The target is the molybdopterin synthase sulfur carrier subunit from Actinomycetes. The modelled binding site centers on a helix, with an adjoining strand and loops, and the binder is a 120-residue nanobody.

Target sequence: MTIDVKLPAALASECGGARHLDVDAPPGATLADVLDQIAAAHPRLGRRLRDEAGKLRRYVNIYIGDDESRRLQGLDTPVDGKDIQILPSIAGG

Starting nanobody: QWQLVESGGGLVQAGGSLRLSCTASGFSGGIRYQAWYRQTAGNEREWVAFINSGGFASYAKSVKGRFTISRDNAKNTVYLQMNSLKPEDTAVYYCATITSYYGGGPSWHWGQGTPVTVSS

The site includes target D33, D36, Q37, A40 and A41 on the helix, D24 on the strand, and P26, R50 and E52 in loops. Numbering is sequential along each chain and follows no antibody scheme. All structures and binding effects described here are computed, not measured. Each design mutates the baseline, meaning the best nanobody so far.

## Design 1: F56L, Y101N, G105L

F56 in CDR2 rests against target D24, P26 and D33. Y101 in CDR3 contacts target R50, A53 and G54, while G105 has no stable partner. Compared with the baseline, F56L, Y101N and G105L together are predicted to reduce affinity greatly. No reliable bound arrangement emerges. Losing two aromatic contacts is a plausible cause, though the individual effects cannot be separated.

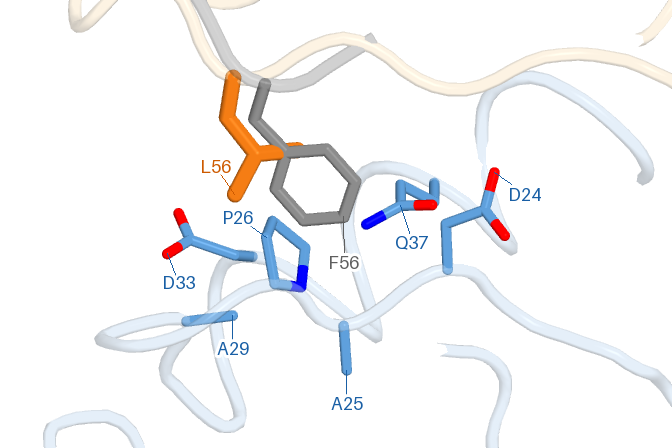
F56L near target D24, P26 and D33, with the old side chain gray, the new one orange and target residues blue. Only one of the repeated predictions is pictured each time, with dashes for its possible hydrogen bonds; a bond that most other predictions lack is treated as absent in the text.

## Design 2: S58K

S58 in CDR2 lies against target D24 and Q37 and hydrogen-bonds to Q37. The modelled complex bearing S58K is likely far looser than the baseline complex. The nanobody cannot be placed with confidence. Although lysine could complement D24, it is probably too long for the space that serine fills.

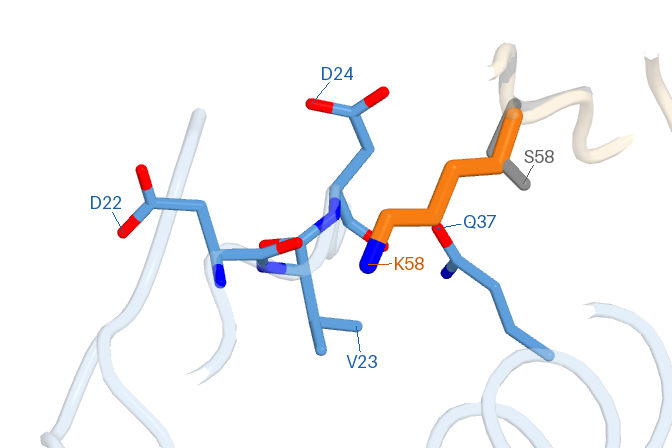
S58K overlaid on the baseline pose, beside target D24 and Q37.

## Design 3: R32W, F56E, Y101E

R32 in CDR1 forms a salt bridge with target D36, while F56 and Y101 lean on the patches around target P26 and R50, respectively. After R32W, F56E and Y101E, the binder is expected to hold the target far more loosely than the baseline does. Its contacts are unresolved, but removing a salt bridge and adding two negative charges probably suits this acidic site poorly.

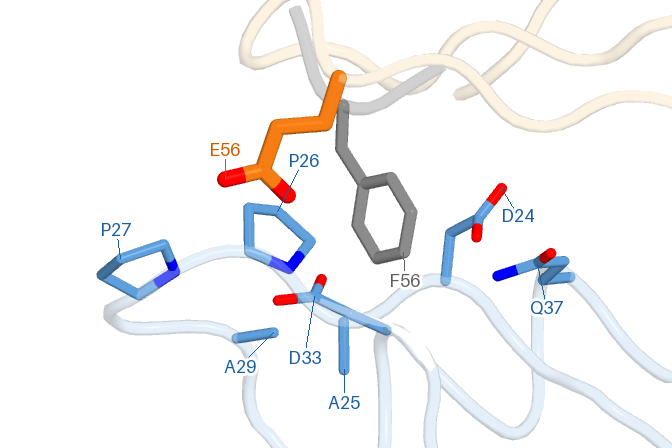
F56E overlaid on the baseline pose, near target D24, P26 and D33.

## Design 4: R32Y, Y101N, Y102N

R32 pairs with target D36, and the Y101 backbone hydrogen-bonds to target R50. Y102 lies along target R47, D51 and E52, hydrogen-bonding to the last. R32Y, Y101N and Y102N are predicted to lower affinity sharply relative to the baseline. No dependable pose results, perhaps because the salt bridge and two CDR3 rings disappear together.

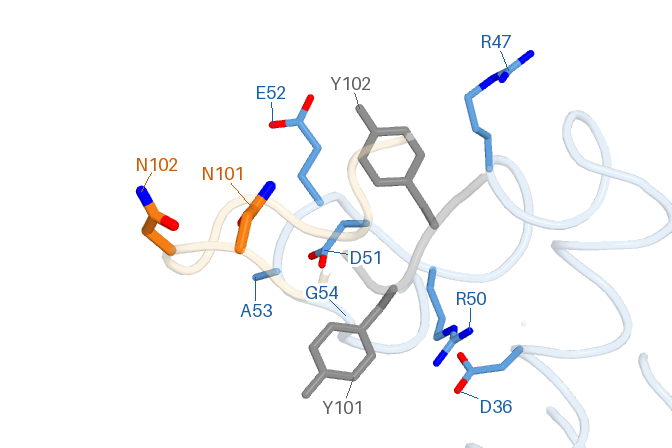
Y101N and Y102N overlaid on the baseline pose, near target R47, R50 and E52.

## Design 5: S58Q

S58Q puts a longer, neutral side chain in place of the serine that hydrogen-bonds to target Q37. The resulting complex is predicted to be much looser than with the baseline, and its geometry is uncertain. Since glutamine and lysine fare alike, size seems a likelier problem than charge.

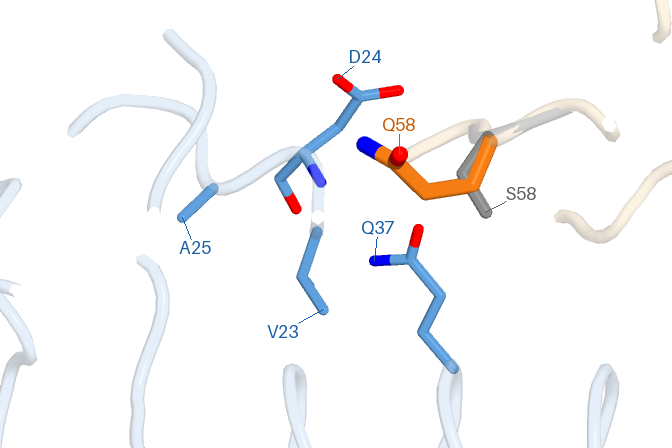
S58Q overlaid on the baseline pose, beside target D24 and Q37.

## Design 6: Y33V, N52H, A57N

Y33 in CDR1 contacts target D36 and A40 and hydrogen-bonds to the A40 backbone. In CDR2, N52 grazes target D33 and A57 grazes target D24. After Y33V, N52H and A57N, the computed hold on the target is far weaker than the baseline's. No clear binding mode remains. Valine may cover the helix less well than a ring, but either accompanying mutation could also be responsible.

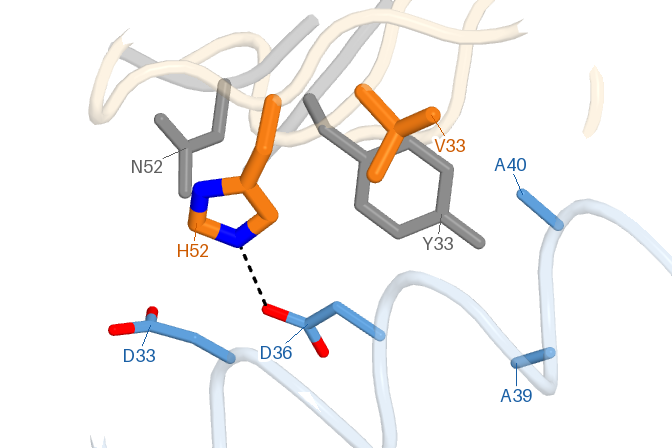
Y33V and N52H near target D33, D36 and A40.

## Design 7: N52R, S58T, W108F

N52 lightly contacts target D33, S58 hydrogen-bonds to target Q37, and W108 in CDR3 sits against target P43. Compared with the baseline, N52R, S58T and W108F are predicted to reduce affinity greatly. The new contacts cannot be assigned. Threonine keeps a hydroxyl, yet its extra methyl may crowd position 58, a possibility this triple mutant does not isolate.

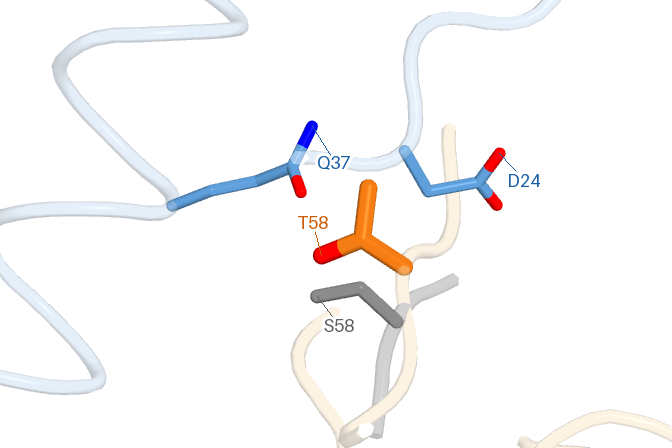
S58T beside target D24 and Q37.

## Design 8: F56R, Y102H, G103L

F56 covers target P26 and nearby aspartates, Y102 contacts target R47, D51 and E52, and the G103 backbone hydrogen-bonds to R47. With F56R, Y102H and G103L, the modelled complex is likely far looser than with the baseline. It has no well-defined pose, possibly because CDR2 and CDR3 contacts are disturbed at once.

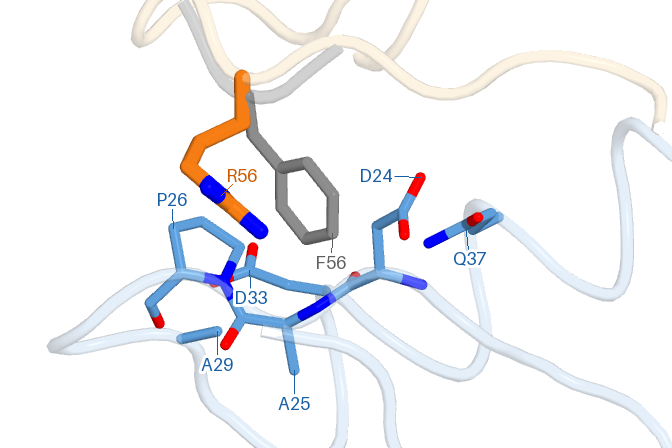
F56R overlaid on the baseline pose, near target D24, P26 and D33.

## Design 9: G103L

G103L alone replaces the CDR3 glycine whose backbone bonds to target R47. The binder is then expected to hold the target more loosely than the baseline does. L103 finds no lasting partner. Elsewhere, R32 loses its packing against target D36, while Y33 loses its hydrogen bond and F50 its packing with target A40. Glycine may permit a loop shape that helps seat the rest of this interface.

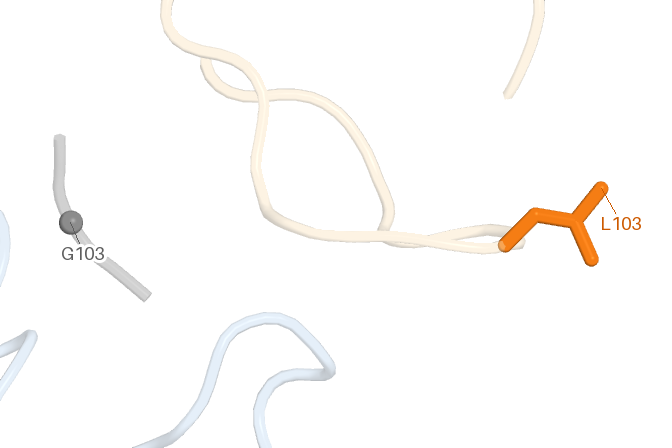
G103L with the baseline binder overlaid on the new pose and no target residue close enough to draw.

## Design 10: F56K

F56K exchanges the ring lying against target D24, P26 and D33 for a positive side chain. The mutation is predicted to cut affinity sharply compared with the baseline, and no trustworthy pose is obtained. Despite the neighboring aspartates, nonpolar contact around P26 appears to matter more here than complementary charge.

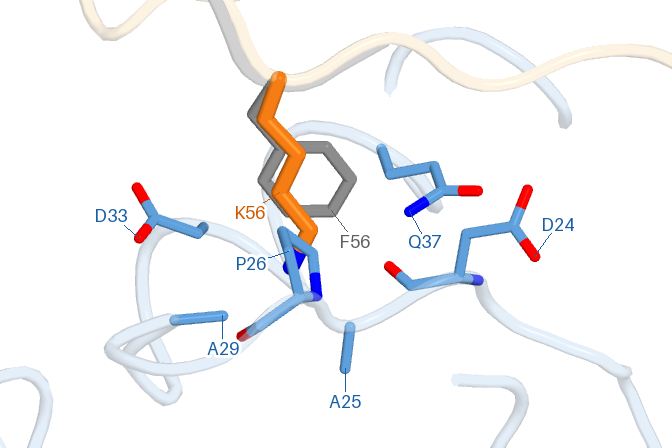
F56K overlaid on the baseline pose, near target D24, P26 and D33.

## Design 11: G54K

G54 in CDR2 makes no consistent contact with the target. The complex bearing G54K is predicted to be far tighter than with the baseline. K54 lies against target D33 and forms a salt bridge with it, and F56 gains contact with target G28. The new charge pair apparently outweighs the loss of Y101 packing against target R50 and of the hydrogen bonds from Y33 and G103 to target A40 and R47. G54K is carried forward.

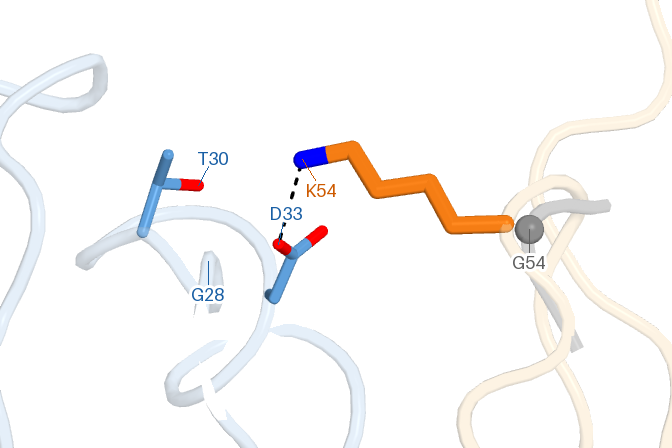
G54K near target G28, T30 and D33.

## Design 12: Y33F, F56M, A57T

In the new baseline, Y33 contacts target D36 and A40, F56 contacts target P26, G28, A29 and D33, and A57 skims target D24. After Y33F, F56M and A57T, the binder is expected to hold the target more tightly than the baseline does. F33 keeps the same partners, suggesting that the hydroxyl is dispensable now that its hydrogen bond is gone. M56 settles against target P26, D33 and Q37, while T57 still only skims D24 and S58 no longer packs against it. Flexible, nonpolar methionine may fit this patch better, but the gain belongs to the set, and all three mutations are retained.

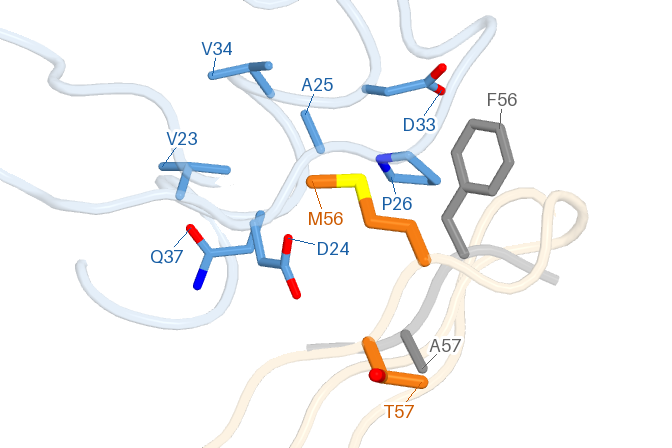
F56M and A57T near target D24, P26, D33 and Q37.

## Design 13: N52Y, G105R

N52 has marginal contact with target D33, and G105 now shares a backbone-to-backbone hydrogen bond with target E52. Relative to the baseline, N52Y and G105R are predicted to reduce affinity greatly. The bound arrangement becomes uncertain. Tyrosine might crowd the salt bridge at D33, or arginine might disfavor a loop conformation open to glycine.

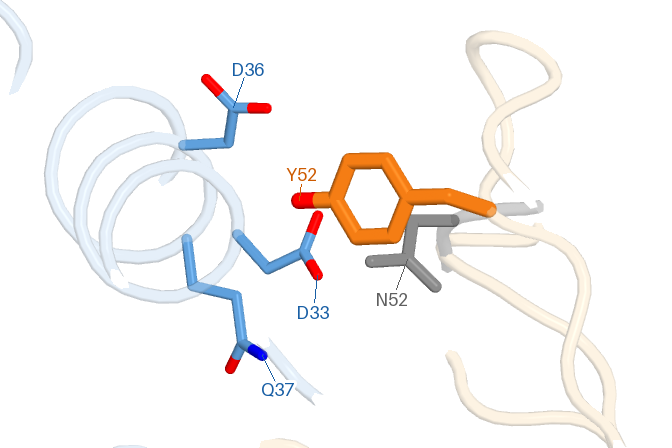
N52Y near target D33, D36 and Q37.

## Design 14: Y102V, G104Y

At this stage Y102 only brushes target A53, and G104 brushes target E52 and A53. The modelled complex bearing Y102V and G104Y is likely about as tight as the baseline complex. V102 has no persistent contact, and Y104 just reaches E52. These positions seem to contribute little in this pose, and neither mutation is kept.

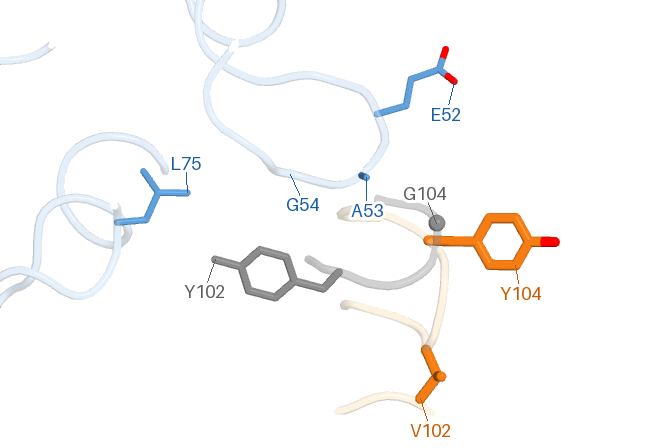
Y102V and G104Y near target E52, A53 and G54.

## Design 15: Y101T, P106L

Y101 and P106 in CDR3 make glancing contact with target A53 and E52, respectively. After Y101T and P106L, the binder is predicted to grip the target more tightly than the baseline does. T101 grazes target E52, L106 grazes target D36, A39 and R50, and R32 loses its packing against D36. These light contacts do not explain the gain. Both mutations join the baseline.

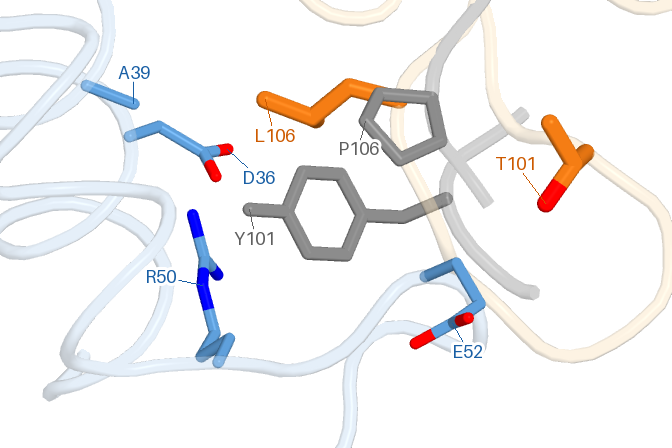
Y101T and P106L near target D36, A39, R50 and E52, with the previous binder overlaid on the new pose.

## Design 16: T101R, G103Y

T101 lies just within reach of target E52, as G103 does of target A53. Compared with the baseline, T101R and G103Y are predicted to leave affinity about unchanged. R101 hydrogen-bonds to the E52 backbone, Y103 rests on A53, and G105 gains a backbone-to-backbone hydrogen bond with A53. The cost of ordering and desolvating the loop may offset these additions, and the baseline stands.

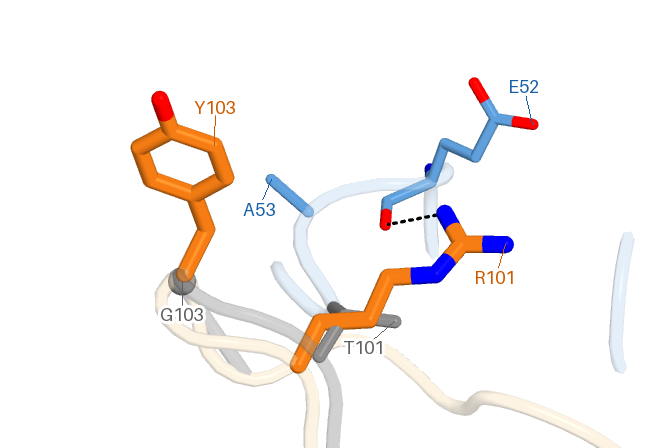
T101R and G103Y beside target E52 and A53.

## Final design and target preferences

Design 15 is the best overall, carrying Y33F, G54K, F56M, A57T, Y101T and P106L. It is predicted to bind far more tightly than the starting nanobody, and its interface is modelled with confidence.

Final nanobody: QWQLVESGGGLVQAGGSLRLSCTASGFSGGIRFQAWYRQTAGNEREWVAFINSKGMTSYAKSVKGRFTISRDNAKNTVYLQMNSLKPEDTAVYYCATITSTYGGGLSWHWGQGTPVTVSS

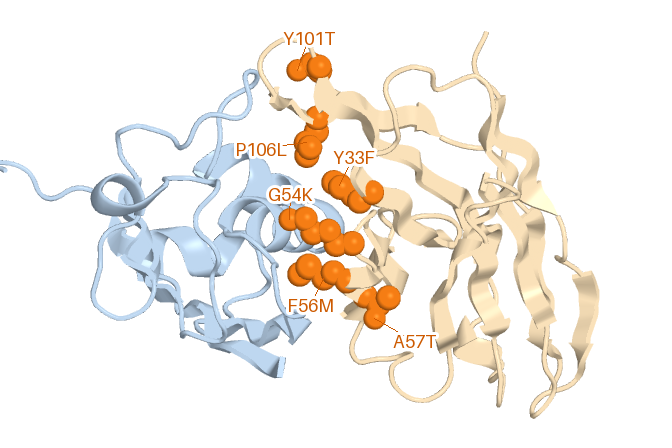
The final complex, with the target pale blue, the binder pale orange and side chains that differ from the start shown as orange spheres.

The predictions favor a binder that meets the target's aspartates with well-placed positive charges: binder R32 with D36, K54 with D33 and K64 with D24. Of these, only K54 is supported by a single mutation. The helix is covered by aromatic side chains, with binder F33, W47 and F50 together spanning target D36, Q37, A40 and A41, and binder Y37 hydrogen-bonding to the A40 backbone. Binder position 56 favors a sizeable nonpolar residue, methionine or phenylalanine, against target P26, and position 58 favors a small serine bonded to target Q37.

The predictions argue against longer side chains at binder position 58 and lysine at 56, so a nearby acid alone does not justify adding positive charge. Larger residues at 52 appear only in disfavored designs, though always alongside other mutations. CDR3 depends on context: leucine at 103 is unfavorable in the starting nanobody, whereas tyrosine there is tolerated later together with T101R. In the final model this loop touches the target only lightly, and adding contacts there does not by itself raise predicted affinity.